A phenylalanine in a loop, set directly beside an aspartate, was the most distinctive residue of this site. The target was an EfeO-type cupredoxin-like domain-containing protein from a Chloroflexota bacterium, and the binder was a 115-residue nanobody. All structures and outcomes here were computed from predicted complexes, and none was measured.

Target sequence: MVVGNAPAATASPTPAPKEAVDVELNVAMGDDFFEPKDLTVPAGKKFRINLTNNGQHVHDLRITGPDLEFDTTDDLKSTPQSEKAGQTGELVGTIDKPGAYPFKCDFQPAQMTGTITVQ

Starting nanobody: QVQLVESGGGLVQAGGSLRLSCAASGFTFSDYGIYWYRQAPGKEREWVAAIAPGTDRAEYADSVKGRFTISRDNAKNTVYLQMNSLKPEDTAVYYCYVPVDRDYWGQGTQVTVSA

Folding the sequences together gives this model.
């Protein structure tokens, strides 16, 4: 007498829970680019950017803070702060003020850039 | 033309130190991250260290972390690799690398660490 469901999956160890967010995004990092490089999030909502480094170079993702300047204390930074070849990472943040916010890889900032639009 | 020239390799006893240099030209050096790679005989080339242009950030392969230090001098267009506490497993040809419009590699400098 089965209640019309597929059999439940056998128990596996539960992965450590991730911080809850309102919006999830996926960004691949290659040598030396982001894909996608244009992101959109709602203002005031917590978001997570899931990072996968598919390249051979070390990369990170840094977003400007409200002052729209890199390398200030209000920048948002990926965790871990760098991702080696094949590693994954994340950036969790909230941006309240609508606008276009540049982001970059610190290791190749001349060519590895993107924009997150907050609206 | 982009050109990278490594120097400073040599023979050293285990526990010793060497400082490698990579002199760069043909691109706006201060805009680009610079990388050290190495290749031991019969092995694939492996990443050793990276230094960012704008933040003085450096990253290292786990096998060299705490022993090697990458640094740069933008006035001299030069990247350095200070290698301390050298082990026989560090024996390799060391290359510097930059991805400008394409991949650019130096010709390499040999480091040999004797027991």
């Amino acid at each position: 007498m089965v209640v019309g469901n597929a059999p439940a999956a056998t128990a596996s160890p539960t992965p450590a829970p991730k911080e809850a967010v309102d919006v999830e995004l996926n960004v691949a990092m290659g040598d030396d680019f982001f894909e996608p490089k244009d992101l959109t999030v709602p203002a005031g909502k917590k978001f997570r950017i899931n990072l996968t480094n598919n390249g051979q170079h070390v990369h990170d993702l840094r977003i400007t803070g409200p002052d729209l300047e890199f390398d200030t204390t209000d920048d948002l930074k990926s965790t871990p702060q760098s991702e080696k070849a094949g590693q994954t990472g994340e950036l969790v943040g909230t941006i309240d003020k609508p606008g276009a916010y540049p982001f970059k890889c610190d290791f190749q900032p001349a060519q590895m850039t993107g924009t997150i639009t907050v609206q | 033309q982009v050109q990278l020239v490594e120097s400073g390799g040599g023979l050293v006893q285990a526990g010793g130190s060497l400082r490698l240099s990579c002199a760069a030209s043909g691109f706006t050096f201060s805009d680009y991250g610079i990388y050290w790679y190495r290749q031991a005989p019969g092995k694939e080339r492996e990443w050793v260290a990276a230094i960012a242009p704008g933040t003085d950030r450096a990253e290292y392969a786990d096998s060299v972390k705490g022993r090697f230090t990458i640094s740069r001098d933008n006035a001299k267009n030069t990247v350095y690799l200070q290698m301390n506490s050298l082990k026989p497993e560090d024996t390799a040809v060391y290359y510097c690398y930059v991805p400008v419009d394409r991949d650019y590699w130096g010709q390499g400098t040999q480091v040999t660490v004797s027991a």

That phenylalanine was the target's Phe107, in a site made of loops. Numbering runs sequentially along each chain and follows no antibody scheme. Every substitution was in the binder, and each trial was made on the working design, the best one up to that point.

## Trial 1: position 33

Gly33→Tyr in CDR1 was far inferior by the score, and the variant had no reliable binding pose. The glycine's backbone had hydrogen bonded to the backbone of target Phe107 and to target Gln108. Such a close approach probably left no room for an aromatic ring.

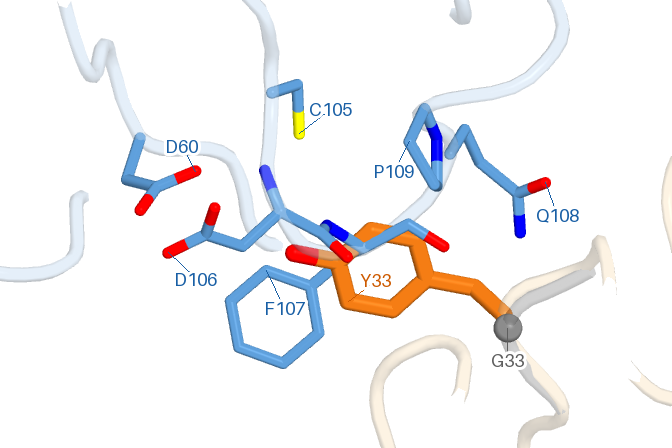
Gly33→Tyr laid onto the earlier pose near target Phe107 and Gln108, with the old residue gray, the new one orange and target residues blue. Each close-up shows one of several predicted models, with close polar atoms joined by dashes; the discussion ignores those that don't recur across predictions.

## Trial 2: across CDR2

Ala50→Met + Gly54→Ile + Arg57→Asp was expected to reduce affinity sharply, and the complex could not be modelled with confidence. Binder Ala50 had rested against target Phe107, while binder Gly54 had no stable contact. Binder Arg57 had formed salt bridges with target Asp60 and Asp106. An aspartate could repel those acids and a methionine could crowd the ring, but neither effect was isolated.

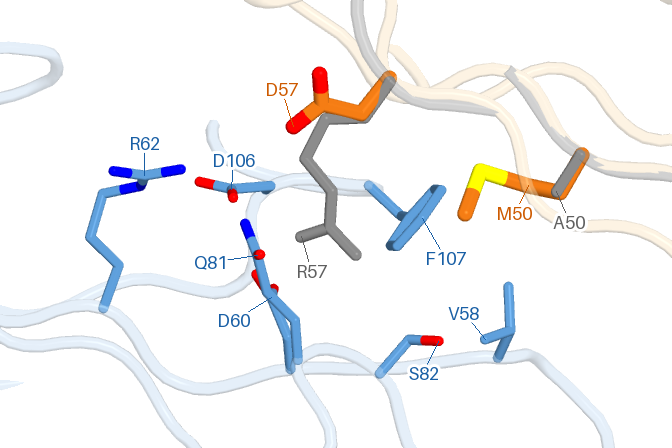
Arg57→Asp and Ala50→Met laid onto the earlier pose near target Asp60, Asp106 and Phe107.

## Trial 3: all three CDRs

Tyr35→Asn + Ala52→Val + Arg57→Phe + Tyr97→Val scored far below the working design, with no trustworthy pose. Both binder tyrosines had lain against target His57, with Tyr97 hydrogen bonding to it and Tyr35 to target Gln108. Binder Ala52 had fitted against target Asp106 and Phe107. The set removed aromatic contacts on one side and added bulk on the other, and either could have mattered.

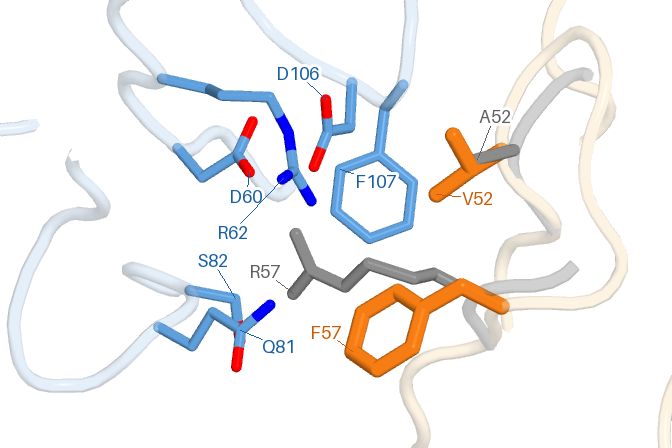
Arg57→Phe and Ala52→Val laid onto the earlier pose near target Gln81, Asp106 and Phe107.

## Trial 4: position 57

Arg57→Leu in CDR2 was expected to enhance affinity, and the variant became the working design. Besides its salt bridges, the arginine had hydrogen bonded to the backbone of target Gln81, but it had also sat near the like charge of target Arg62. Leucine gave up the polar bonds and packed against target Gln81, Asp106 and Phe107. Binder Glu59 meanwhile left target Phe107 and gained a salt bridge with target Lys84.

A plausible reading is that repulsion and the cost of shedding water offset the arginine's salt bridges, whereas leucine covered the ring without either penalty.

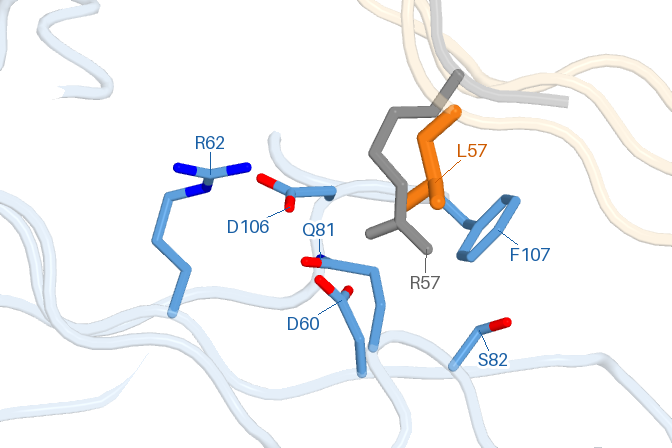
Arg57→Leu among target Asp60, Arg62, Gln81, Asp106 and Phe107.

## Trial 5: positions 33, 51, 53 and 59

With Gly33→Ser + Ile51→Val + Pro53→Arg + Glu59→Gln, predicted affinity fell steeply and no convincing pose remained. Binder Pro53 had nestled against target Phe107 and Pro109, a nonpolar spot that seems ill suited to arginine. Glutamine lacked the charge that binder Glu59 had paired with target Lys84. Binder Ile51 had only grazed the target, and the serine's share could not be separated from the rest.

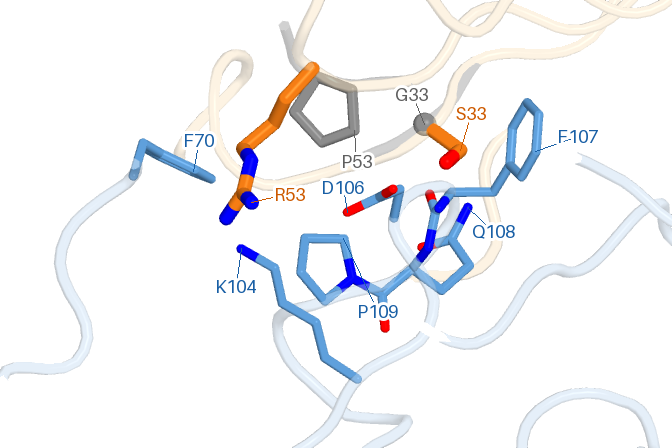
Pro53→Arg and Gly33→Ser laid onto the earlier pose near target Phe107, Gln108 and Pro109.

## Trial 6: position 99

Pro99→Arg in CDR3 was inferior by the score. The proline had packed against target His57 and Gln108, and its backbone had hydrogen bonded to target Gln111. Arginine traded these for a salt bridge with target Asp32, and binder Gly33 lost its bond to target Gln108. In this background, the new charge pair apparently did not repay the lost contacts.

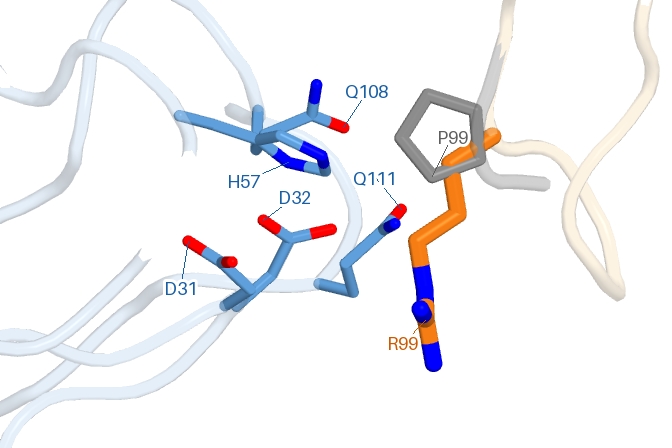
Pro99→Arg near target Asp32, His57, Gln108 and Gln111.

## Trial 7: CDR2 and CDR3

Pro53→Ala + Leu57→Arg + Val100→Ile + Asp101→Gly left predicted affinity about unchanged, so the working design stayed. Binder Ala53 lost contact with target Phe107, but still touched target Pro109 and made a backbone hydrogen bond with target Asp106. Binder Arg57 regained its salt bridges and its unfavorable neighbor, target Arg62, while binder Glu59 lost its charge pair. The new CDR3 residues only brushed target Gln111. Gains and losses may have cancelled.

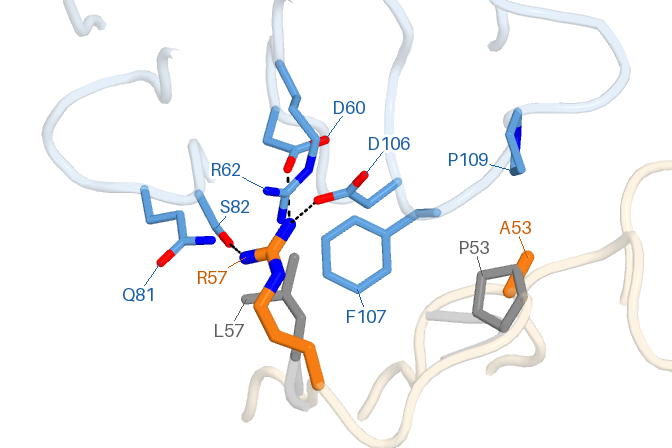
Leu57→Arg and Pro53→Ala near target Asp60, Arg62, Asp106, Phe107 and Pro109.

## Trial 8: positions 33, 52, 53 and 97

Gly33→Gln + Ala52→Val + Pro53→Val + Tyr97→Arg was far inferior by the score and could not be placed reliably. Binder Gly33, Ala52 and Pro53 had all lain against target Phe107, so glutamine and the branched valines may have crowded it. The tyrosine that had bonded to target His57 was also gone.

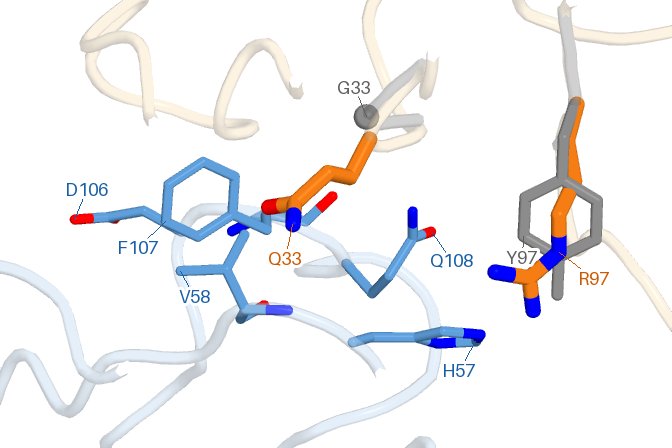
Tyr97→Arg and Gly33→Gln laid onto the earlier pose near target His57, Phe107 and Gln108.

## Trial 9: CDR1 and CDR3

A large reduction in affinity was expected from Tyr32→Ser + Tyr35→Gln + Pro99→Tyr. Binder Ser32 lost the tyrosine's contact with target Ala110. Binder Gln35 scarcely reached target His57 and Gln108, where the tyrosine had packed and hydrogen bonded, and binder Tyr99 leaned only on target Gln111. Binder Gly33 also lost its bond to target Gln108, and binder Pro53 came off target Phe107, suggesting a general loosening.

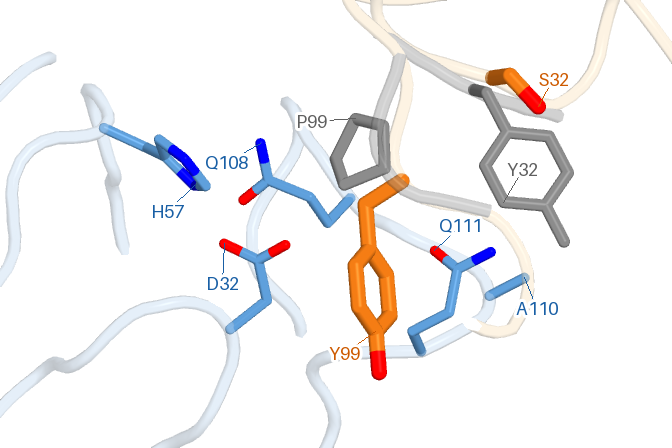
Pro99→Tyr and Tyr32→Ser near target His57, Gln108, Ala110 and Gln111.

## Trial 10: CDR1 and CDR2

Gly33→Asn + Ile51→Val + Pro53→Ile + Glu59→Asn scored much worse than the working design and gave no dependable pose. Asparagine and isoleucine added bulk beside target Phe107. Binder Asn59 was shorter than the glutamate that had reached target Val58 and Lys84, and it had no charge for a salt bridge. Any of these could have contributed.

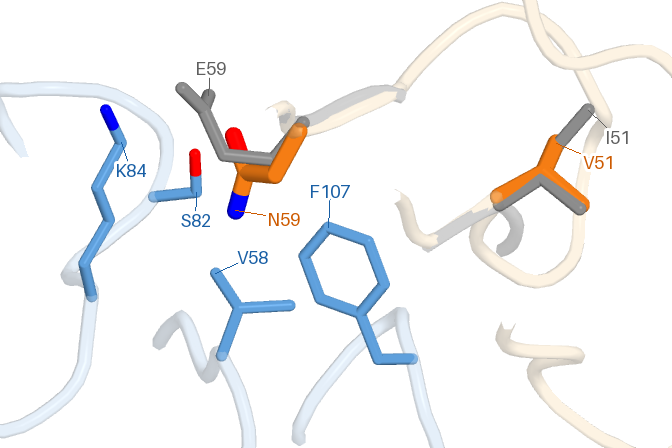
Glu59→Asn and Ile51→Val laid onto the earlier pose near target Val58, Lys84 and Phe107.

## Trial 11: position 55

Thr55→Asn in CDR2 made no real difference to the score and was not kept. Neither residue held a lasting contact with the target, which fitted the neutral result.

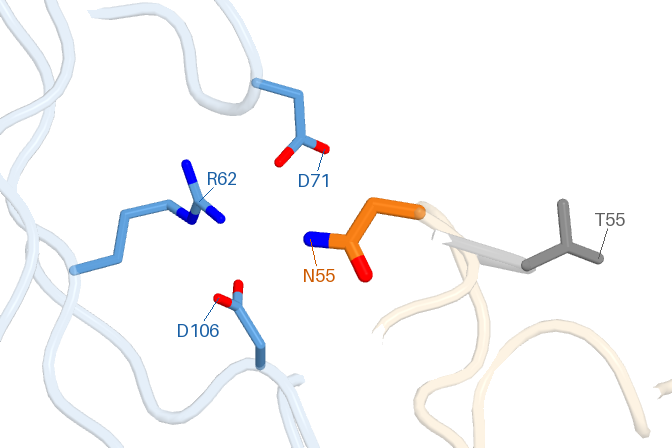
Thr55→Asn near target Arg62, Asp71 and Asp106, with the old binder laid onto the new pose.

## Trial 12: positions 33, 54 and 99

Gly33→Ser + Gly54→Lys + Pro99→Arg was superior by the score, and all three were carried forward. Binder Ser33 packed against target Phe107 and hydrogen bonded to its backbone, though the glycine's bond to target Gln108 was gone. Binder Lys54 found no steady partner, and binder Arg99 only skimmed target Asp31, Asp32 and His57.

Elsewhere, binder Thr55 reached target Asp106 and binder Leu57 reached target Asp60. Binder Tyr32 left target Ala110, binder Glu59 lost its salt bridge, and binder Tyr97 lost its hydrogen bond to target His57.

Added positive charge may have suited this acidic site, but the contacts did not single out a cause. Pro99→Arg had scored worse alone and Gly33→Ser had been part of a much poorer set, so context evidently mattered.

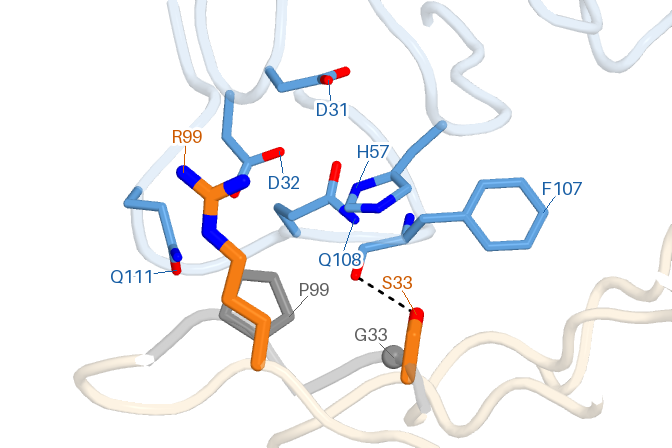
Pro99→Arg and Gly33→Ser near target Asp31, Asp32, His57 and Phe107.

## Trial 13: positions 33, 35, 57 and 97

Ser33→Asp + Tyr35→His + Leu57→Phe + Tyr97→Asp was expected to reduce affinity greatly. Binder Asp33 exchanged the bond to the target Phe107 backbone for one to target Gln108. Binder His35 still touched target His57 but lost the tyrosine's hydrogen bond, and binder Asp97 remained marginal.

Binder Phe57 moved from target Asp60 and Asp106 toward target Ser82. Binder Ala52 and Thr55 also left target Asp106, and the threonine lost target Asp71 too. CDR2 seemed to have lifted away from the acidic patch, and the added negative charge may have been a further burden.

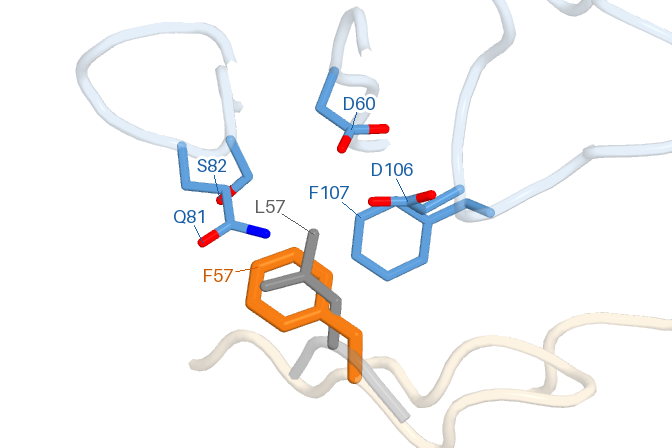
Leu57→Phe near target Asp60, Gln81, Ser82, Asp106 and Phe107.

## Trial 14: positions 33, 50, 55 and 59

Ser33→Arg + Ala50→Pro + Thr55→Ile + Glu59→Gln was far inferior by the score, with no credible pose. Binder Ser33 and Ala50 had both touched target Phe107, where arginine was probably too large and proline could have distorted the strand. Isoleucine could not keep the threonine's hydrogen bond to target Asp106, and glutamine removed the charge beside target Lys84.

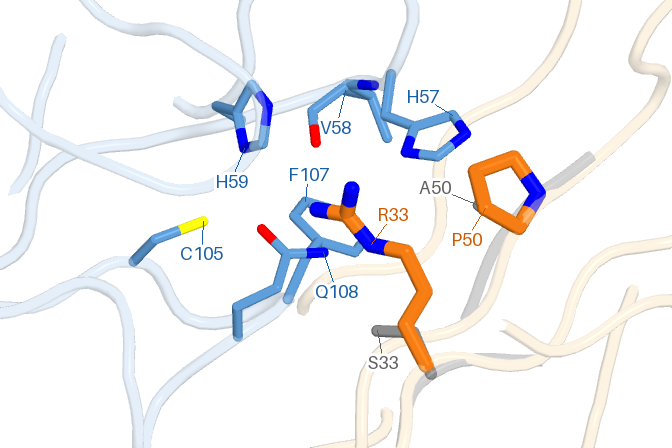
Ser33→Arg and Ala50→Pro laid onto the earlier pose near target His57, Val58 and Phe107.

## Trial 15: positions 34, 55 and 101

Ile34→Met + Thr55→Asn + Asp101→Gly scored about level with the working design and was not adopted. Binder positions 34 and 101 had no steady target contact before or after. Binder Asn55 kept the hydrogen bond to target Asp106 but no longer touched target Asp71, and binder Leu57 lost target Asp60. Asparagine appeared to be an adequate stand-in for threonine.

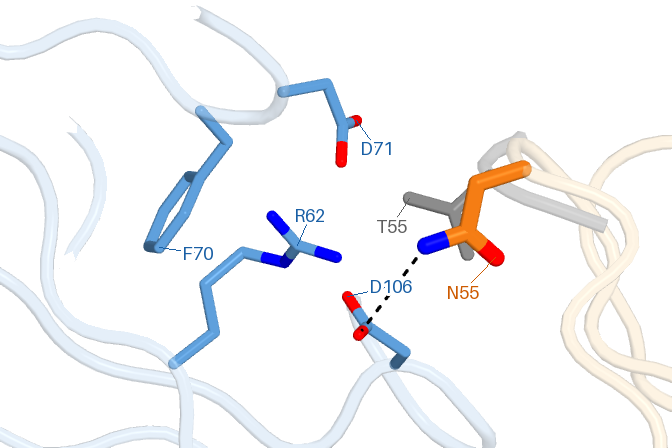
Thr55→Asn near target Arg62, Asp71 and Asp106.

## Trial 16: positions 34, 55, 97 and 100

Ile34→Met + Thr55→Asn + Tyr97→Gly + Val100→Pro was expected to enhance affinity and became the working design. Binder Met34 stayed out of contact, and binder Asn55 again bonded to target Asp106. Binder Gly97 gave up a faint contact with target His57, while binder Pro100 just reached target Gln111.

These contacts did not explain the gain. The first two substitutions had appeared in the neutral previous trial, which pointed tentatively to CDR3. Glycine and proline may have reshaped that loop, since in this design binder Arg99 formed a salt bridge with target Asp32 and both packed against and hydrogen bonded to target His57.

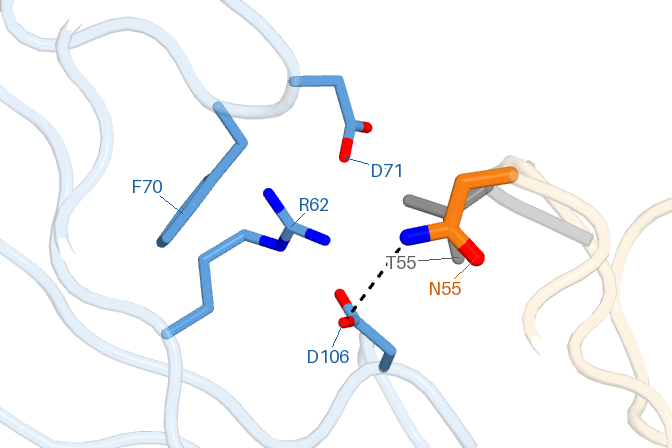
Thr55→Asn beside target Phe70, Asp71 and Asp106.

## The resulting design

The design from trial 16 was the best overall, far superior to the start by the score and with a confidently predicted interface. It carried Gly33→Ser + Ile34→Met + Gly54→Lys + Thr55→Asn + Arg57→Leu + Tyr97→Gly + Pro99→Arg + Val100→Pro.

Final nanobody: QVQLVESGGGLVQAGGSLRLSCAASGFTFSDYSMYWYRQAPGKEREWVAAIAPKNDLAEYADSVKGRFTISRDNAKNTVYLQMNSLKPEDTAVYYCGVRPDRDYWGQGTQVTVSA

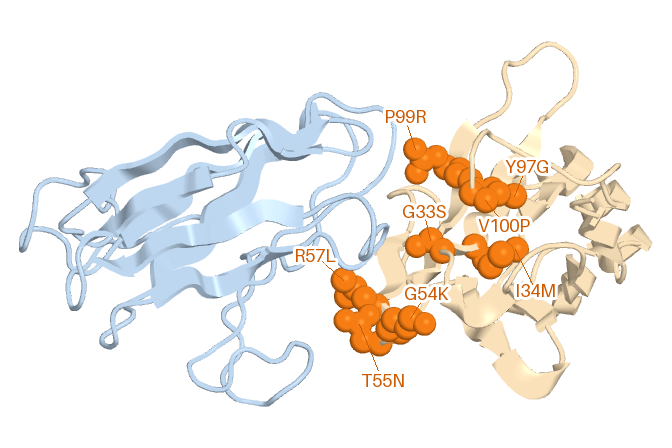
The whole final complex, with the target pale blue, the binder pale orange and side chains that differ from the start as orange spheres.

## What the target wanted

The predictions favored a close, compact fit around target Phe107, supplied by binder Ser33, Ala50, Ala52, Pro53 and Leu57. Binder position 33 accepted glycine or serine, both able to bond to the target backbone, and every variant with anything larger there scored far worse. Leucine at binder position 57 was the only substitution that improved the score on its own.

Around that core, the predictions favored polar partners. Binder Tyr35 bonded to target Gln108, and threonine or asparagine at binder position 55 bonded to target Asp106. Binder Glu59 lay against target Val58 and Lys84 and bonded to target Ser82. The framework also held target Lys84 through binder Trp47, the Tyr60 backbone and an Asp62 salt bridge, despite the like charge of binder Lys65 nearby. Binder Arg99 engaged target Asp32 and His57, but was favored only alongside other changes.

The changes to avoid were extra bulk at binder position 33 and, less certainly because they were tested only in combinations, larger residues at binder positions 50, 52 and 53, new acids facing the target, and the loss of binder Tyr35 or Glu59.